The nanobody in this study covers a largely helical patch on a DUF1987 domain-containing protein from a Bacteroidota bacterium. The patch mixes exposed aliphatic side chains with charged and polar ones. All structures and binding outcomes here come from computation, and none has been measured.

Target sequence: MEKAIYFDATEDTPKVVLDKEKMKFEISGRSLPEDAEKFYETALNWMRNYANEPSSFTDFNINLEYFNSGSVKQVLKILITLEKVVKNGGKVSITWFYNQDDELMEIKGQEIKSILKIPFHLKIIE

Starting nanobody: QVQLVESGGGVVQTGDSLMLSCTVSGHTKGVRSFGWFRQTPRKQREFVAAILRIIELPIYGNSVKGRFTVSRDNAKNMVYLRMNSLKPEDTAVYFCAVKSYGGKGAYDSEEYQYWGQGTQVTVSS

Predicted complex (target, then binder):
């Protein structure tokens, strides 16, 4: 089993937590990396390996205040690995958090929900 | 409230390219996905491609991935489907459609509320 990932948030990059033992799966903050593919590469590879032998339940939390177009593609690739988690016998849930006054983030969540085949819940944060 | 008109269909040879156009008019504020579907007489309507409105992400059916490209020109209110390396199996009536807010997946024709009349594409062997 690969070591858990704990990337601290910066002003322009999100916090990333991927920890099987503690059952924590989170991407939160601001995602404006100059090279989104490079920034997310470790997390994506971790998720691909995790999906081979997943926990019985994976609750993945997305709480992004902002993300650029490159980040959209990488975050989506990460969330798609959860479809393999289901194939390998795990149950999954994605929670997409958005602020009540952030209509655009709500719409982006709805658009991503429309292309995933796993439970995806939009949740307002205060 | 939304109107869709396809154009660009026709008869082509195996290996040819063709571009379909779709003019989208009316009240598009609630539209979340612009899709292309196709149908033959003996099969259900098959998902071909779609582009998400805000995220602007193209998605493709497995049978066309790598050969077809969906794109959008917002200034002209147009949605395009460029079809390369055409095969006889691509012969179908092609429909442009839009999906509004709510519902399930962007792949499902049942989730699309507004449809064009369709344009015939015939690929000769």
């Amino acid at each position: 089993m690969e070591k858990a990932i704990y990337f601290d948030a910066t002003e322009d990059t999100p916090k990333v937590v991927l920890d099987k033992e503690k059952m924590k799966f989170e991407i939160s903050g601001r995602s404006l990396p100059e090279d989104a593919e490079k920034f997310y590469e470790t997390a994506l590879n971790w998720m691909r390996n995790y999906a081979n032998e997943p926990s019985s339940f994976t609750d993945f939390n997305i709480n992004l205040e902002y993300f650029n177009s490159g980040s959209v593609k990488q975050v989506l690739k990460i969330l798609i690995t959860l479809e393999k988690v289901v194939k390998n016998g795990g149950k999954v849930s994605i929670t997409w958090f958005y602020n009540q006054d952030d209509e655009l983030m709500e719409i982006k969540g709805q658009e991503i929900k429309s292309i995933l085949k796993i439970p995806f819940h939009l949740k307002i944060i205060e | 409230q939304v109107q869709l008109v396809e154009s660009g269909g026709g008869v082509v040879q195996t290996g040819d390219s063709l571009m379909l156009s779709c003019t989208v008019s009316g009240h598009t504020k609630g539209v979340r996905s612009f899709g292309w579907f196709r149908q033959t007489p003996r099969k259900q309507r098959e998902f071909v491609a779609a582009i998400l409105r805000i995220i602007e992400l193209p998605i493709y059916g497995n049978s066309v991935k790598g050969r077809f490209t969906v794109s959008r020109d917002n200034a002209k209110n147009m949605v395009y489907l460029r079809m390369n390396s055409l095969k006889p199996e691509d012969t179908a009536v092609y429909f442009c459609a839009v999906k509004s807010y709510g519902g399930k997946g962007a792949y499902d024709s049942e989730e699309y509320q507004y449809w064009g009349q369709g344009t015939q594409v015939t690929v000769s062997s």

Residues are numbered sequentially along each chain, not by an antibody scheme. At the outset, the nanobody's CDR2 lies across target residues including Val72, Leu76, Lys108, Glu111 and Ile115. CDR1 reaches target Ile107 and Glu111, while CDR3 meets target Ser114 and Ile115. Every substitution is made in the nanobody and judged against the baseline, the best design so far.

## Design 1: R53D and L57E

Honestly, this double mutant looks like a large step backward in predicted binding. In the baseline's CDR2, Arg53 only grazes target Glu111, and Leu57 rests against target Leu76. The variant cannot be placed on the target with confidence. Putting carboxylates near a glutamate and a leucine plausibly brings both repulsion and a desolvation cost, but their separate effects are unknown.

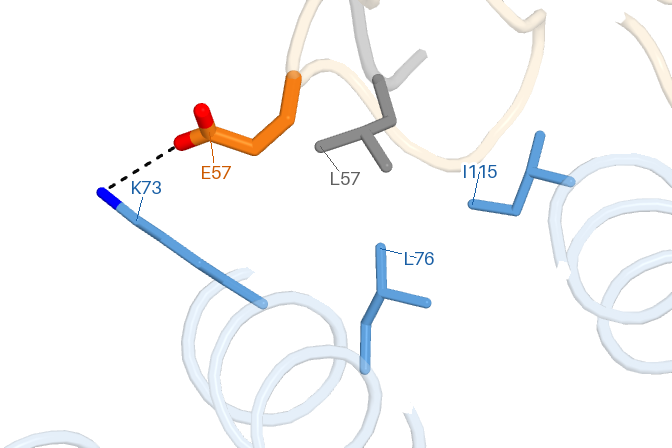
L57E near target Lys73, Leu76 and Ile115, with the old side chain gray, the new one orange and target residues blue, as in all the close-ups. Only one of the repeated predictions is pictured each time, with dashes for its possible hydrogen bonds; some don't hold up in repeat predictions, and the text doesn't count them.

## Design 2: A106I

In the A106I variant, predicted recognition of the target is better. Ala106 in CDR3 touches target Ser114 and shares a backbone-to-backbone hydrogen bond with it. Isoleucine keeps both interactions and also reaches target Ile115. Next door, nanobody Tyr107 gains a hydrogen bond to the Ile115 backbone and contact with target Lys117. The larger nonpolar side chain probably helps seat this stretch of the loop. A106I joins the baseline.

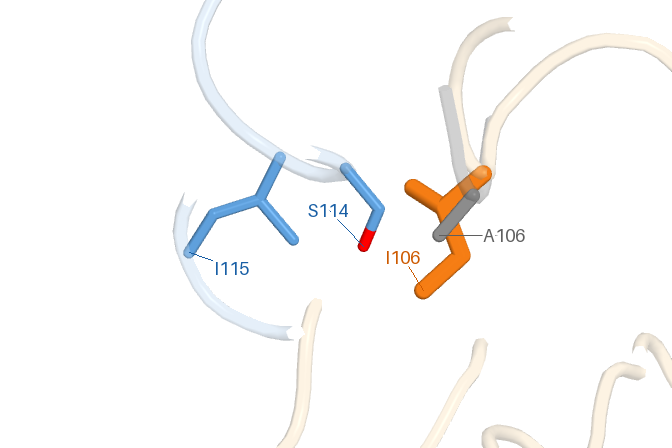
A106I beside target Ser114 and Ile115.

## Design 3: I106Q

The I106Q variant's predicted affinity sinks far below the baseline. Glutamine still hydrogen-bonds to target Ser114, but the backbone pairing and the snug fit of isoleucine against Ser114 and Ile115 are gone. Nanobody Tyr107 also loses its hold on target Ile115. A polar contact appears to be a poor exchange for nonpolar packing here, so Ile106 stays.

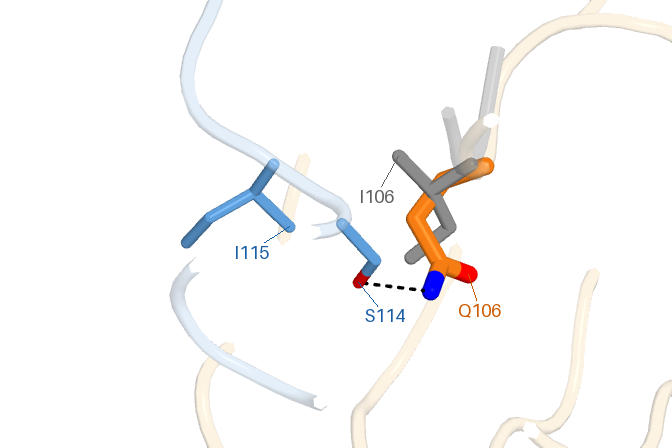
I106Q with target Ser114 and Ile115.

## Design 4: I54V and G105P

This pair looks like an improvement in modelled binding. In CDR2, Val54 preserves isoleucine's contacts with target Ile107, Lys108 and Glu111, including the backbone hydrogen bond to Glu111. In CDR3, Pro105 only brushes target Ser114, as glycine did. What is new is a hydrogen bond from the backbone of nanobody Gly103 to target Gln110.

Proline restricts backbone motion and might organize the loop, but neither substitution is tried alone, so the credit cannot be assigned. Both are carried forward.

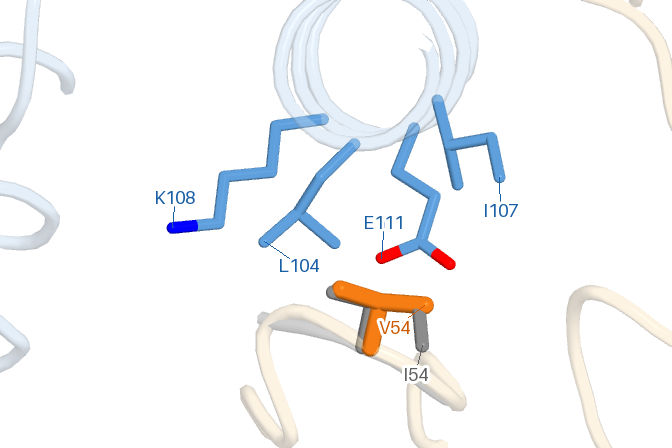
I54V among target Leu104, Ile107, Lys108 and Glu111.

## Design 5: Y101V

With Y101V, recognition of the target is predicted to remain intact. Tyr101 in CDR3 makes only glancing contact with target Gln110, and valine makes no consistent contact. The ring seems to contribute little at this edge of the site. With nothing gained, the baseline keeps tyrosine.

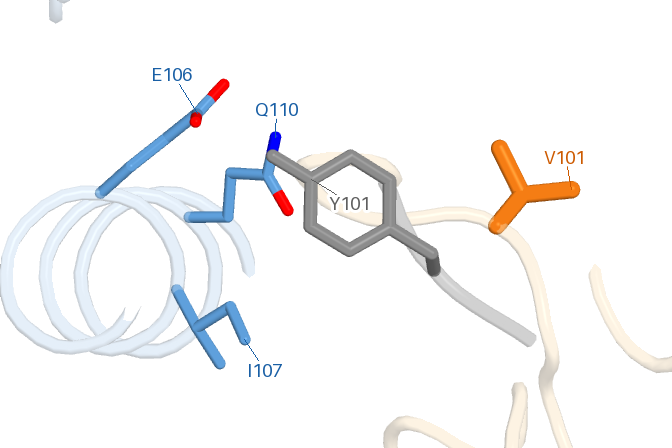
Y101V near target Glu106, Ile107 and Gln110.

## Design 6: L52V and Y107F

This variant's computed affinity stays about level with the baseline. Val52 in CDR2 meets target Glu111 and Ile115 just as leucine does. Phe107 in CDR3 still lies against target Ile115 and Lys117, although tyrosine's hydrogen bond to the Ile115 backbone disappears. Unless the two changes offset each other, this suggests that the ring matters more than its hydroxyl. Neither is adopted.

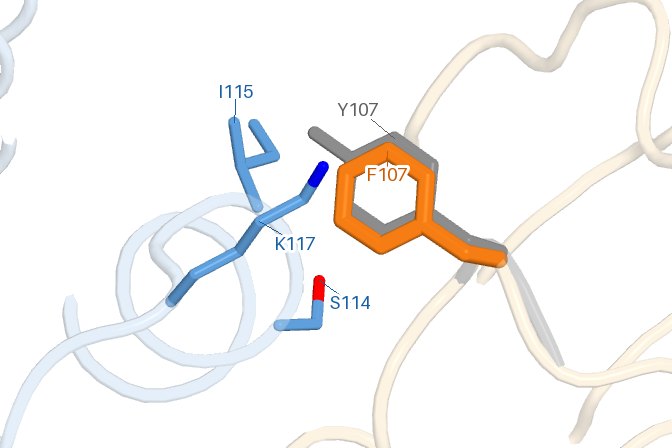
Y107F alongside target Ser114, Ile115 and Lys117.

## Design 7: I106K

The I106K mutant looks like a major setback for predicted binding. Isoleucine fits against target Ser114 and Ile115, whereas lysine yields no reliable bound arrangement to inspect. A charged group is costly to remove from water, and the result is consistent with a preference for nonpolar side chains at this CDR3 position. The baseline is unchanged.

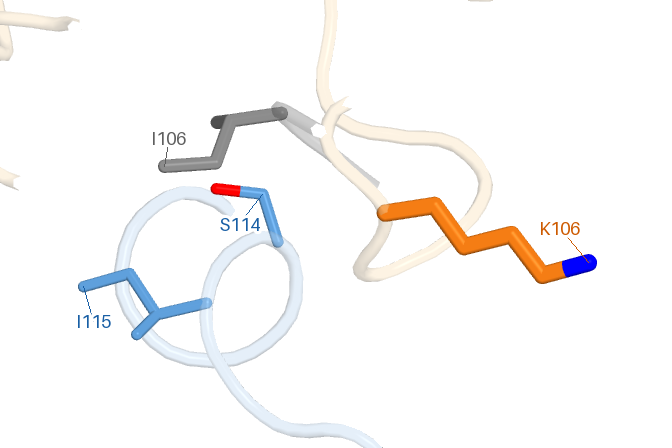
I106K near target Ser114 and Ile115, with the variant laid onto the earlier design's pose.

## Design 8: R53H and V54K

In this double variant, modelled recognition is much poorer. Arg53 has only a marginal contact with target Glu111, but Val54 nestles among target Ile107, Lys108 and Glu111. After the changes, the nanobody's position is too uncertain to read contacts from. Lysine may be too long for the space and may be repelled by target Lys108, though the histidine could also contribute. Both are dropped.

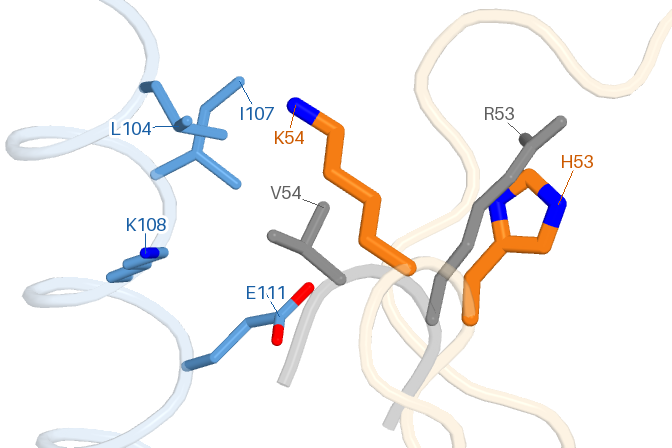
V54K and R53H near target Leu104, Ile107, Lys108 and Glu111, with the variant laid onto the earlier design's pose.

## Design 9: I106S

The I106S variant's affinity is expected to fall well below the baseline. Serine keeps no lasting contact with the target, losing even the backbone pairing with Ser114. The other loops shift too: nanobody Arg32, Ile55 and Ile59 leave target Ile107, Ile112 and Ile115, respectively. New contacts of nanobody Ile55 with Glu111 and Leu57 with Ile115 evidently do not compensate.

Polar replacements of quite different sizes all fare badly at position 106, which points to hydrophobicity as the requirement. Isoleucine stays.

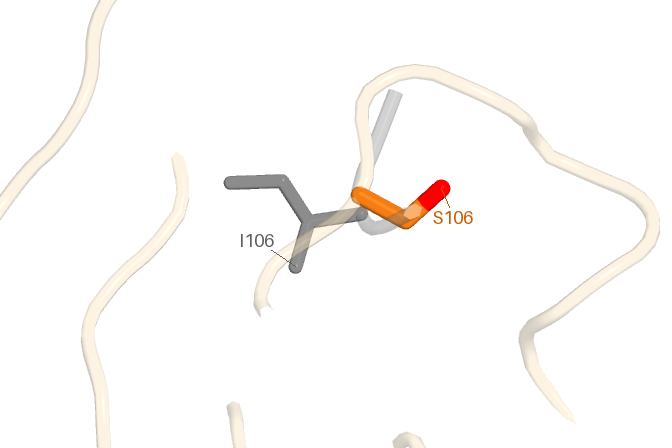
I106S, with the old binder laid onto the new pose and no target residue close enough to draw.

## Design 10: Y107Q

Honestly, Y107Q looks like a steep drop in predicted binding. Tyrosine lies against target Ile115 and Lys117 and hydrogen-bonds to the Ile115 backbone, while glutamine merely skims target Ser114. Elsewhere in CDR3, Gly103 loses its bond to target Gln110, and Ile106 no longer nestles against Ser114. Since phenylalanine is tolerated in design 6, the likely problem is the loss of a broad aromatic face that supports the loop. Tyr107 is retained.

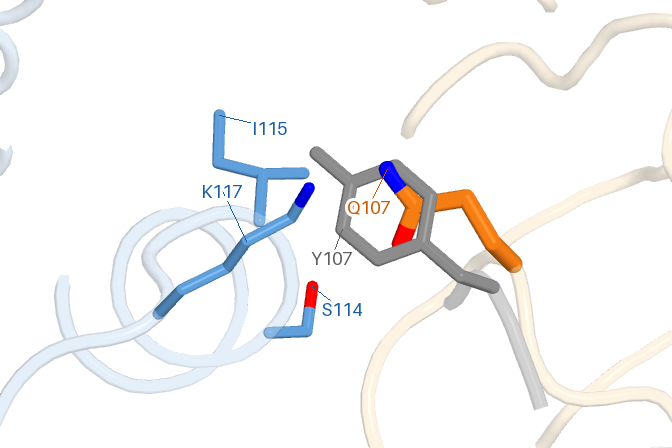
Y107Q with target Ser114, Ile115 and Lys117.

## Design 11: K104V

In the K104V variant, computed recognition is essentially unchanged. Both lysine and valine at this CDR3 position make only faint contact with target Ser114. Nanobody Arg32 loses contact with target Ile107 at no evident cost. Side-chain charge seems unimportant at this peripheral position, and the baseline keeps lysine.

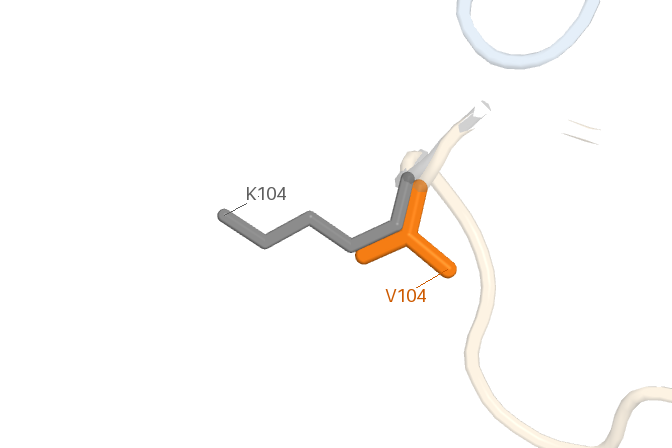
K104V, with no target residue close enough to draw.

## Design 12: L57G

The L57G variant's modelled affinity lands far beneath the baseline. By now, Leu57 in CDR2 only lightly touches target Leu76 and Ile115, and glycine has no steady contact. The wider interface rearranges. Nanobody Ser33, Arg53 and Ile55 gain interactions with target Glu111, while Arg32 leaves target Ile107 and the hydrogen bonds from Gly103 and Tyr107 break.

The lost leucine contacts seem too light to explain so large an effect. Glycine may also loosen CDR2 and alter how the whole nanobody sits. The substitution is discarded.

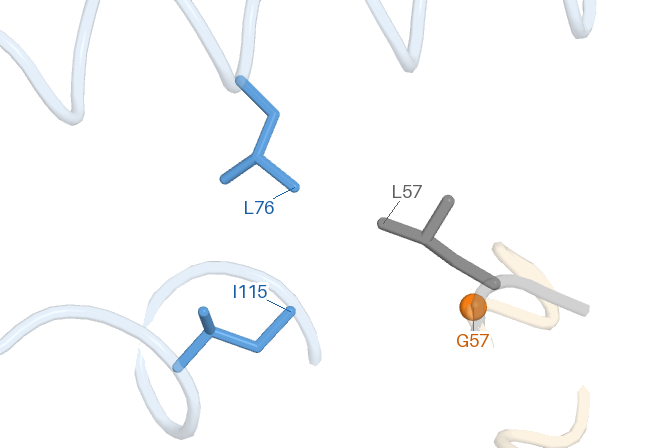
L57G near target Leu76 and Ile115.

## Design 13: Y101F

The Y101F mutant looks like a wash in the predictions. Removing the hydroxyl ends tyrosine's slight contact with target Gln110, and phenylalanine finds no regular partner. Together with Y101V, this suggests that the interface depends on neither the hydroxyl nor the ring. Tyr101 remains.

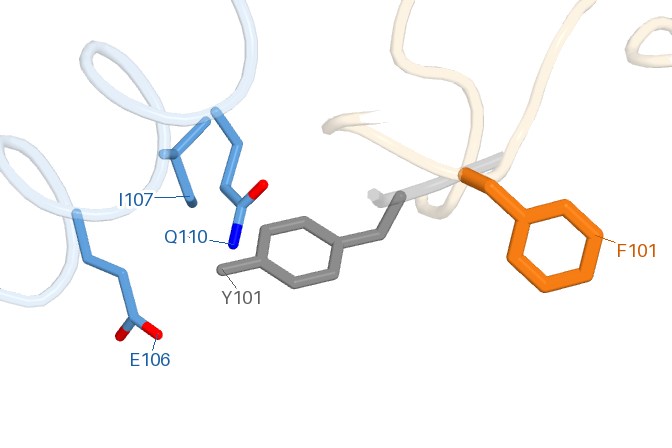
Y101F near target Glu106, Ile107 and Gln110.

## Design 14: R53N

With R53N, predicted recognition holds steady. Asparagine, like arginine, sits at the fringe of target Glu111, so the positive charge appears dispensable. This hints that losing arginine does not by itself explain designs 1 and 8, although aspartate or histidine could cause problems of their own. Arg53 is kept.

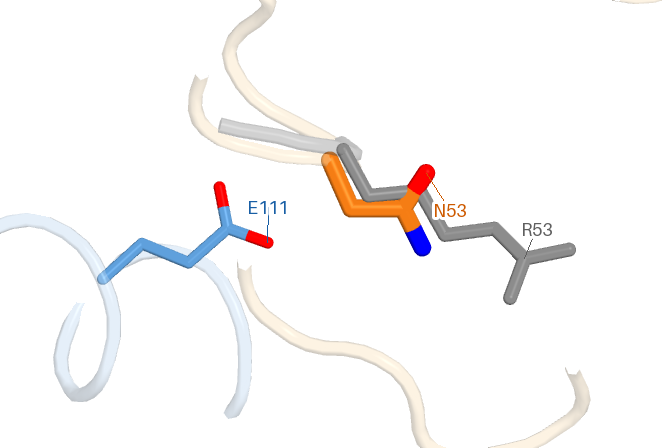
R53N beside target Glu111.

## Design 15: L57I

The L57I variant's predicted affinity rises above the baseline. Where leucine only skirts target Leu76 and Ile115, isoleucine settles against target Val72 and Leu76. Nearby, nanobody Ile55 trades contact with target Ile112 for Glu111. Leucine and isoleucine are isomers, so the gain probably comes from shape: branching closer to the backbone seems to suit this nonpolar patch. L57I enters the baseline.

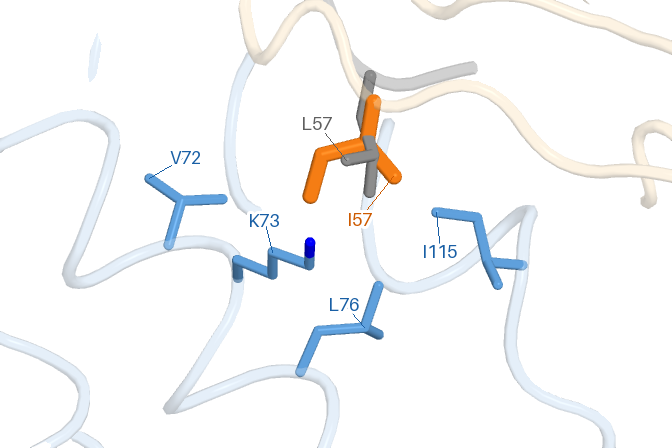
L57I with target Val72, Lys73, Leu76 and Ile115.

## Design 16: G103L

The G103L mutant looks like a long step backward in computed binding. Gly103 in CDR3 lies in loose contact with target Gln110, Lys113 and Ser114, whereas leucine presses against Lys113 alone. That firmer contact does not explain the decline. The loop may need glycine's small size or its unusual backbone freedom, and the baseline retains it.

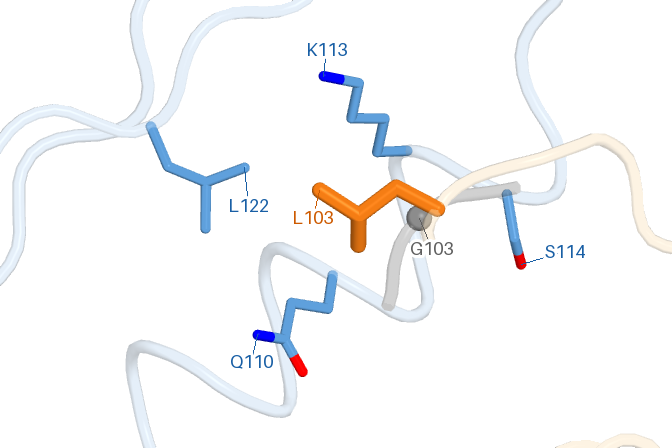
G103L near target Gln110, Lys113, Ser114 and Leu122.

## What this target wants from a binder

The best design is design 15, which carries I54V, L57I, G105P and A106I. It is predicted to bind far better than the starting nanobody, and its interface is modelled with confidence.

Final nanobody: QVQLVESGGGVVQTGDSLMLSCTVSGHTKGVRSFGWFRQTPRKQREFVAAILRVIEIPIYGNSVKGRFTVSRDNAKNMVYLRMNSLKPEDTAVYFCAVKSYGGKPIYDSEEYQYWGQGTQVTVSS

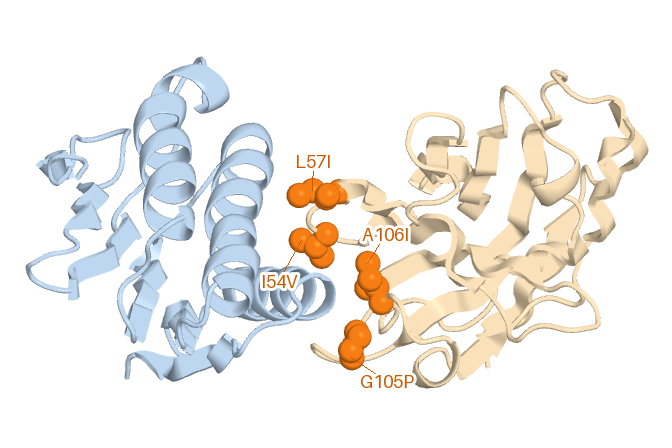
The final complex, with the target pale blue, the binder pale orange and side chains that differ from the start shown as orange spheres.

The predictions favor an aliphatic CDR2. Nanobody Val54 and Ile55 lie against target Lys108 and Glu111, and both hydrogen-bond through their backbones to Glu111. Ile57 covers target Val72 and Leu76, while Leu52 and Ile59 meet target Ile115. From CDR1, Arg32 adds a contact with target Ile107.

In CDR3, they favor a branched nonpolar side chain at 106, whose backbone pairs with target Ser114, and an aromatic ring at 107 against target Ile115 and Lys117. Glycine is preferred to leucine at 103, and Pro105 is supported only in combination with Val54. Nanobody positions 53, 101 and 104 tolerate some change without a predicted gain.

The predictions argue against polar or charged residues at nanobody position 106, losing the ring at 107, adding bulk at 103 and removing the side chain at 57. Charges at 54 or 57 also look risky, though each is seen only alongside a second substitution.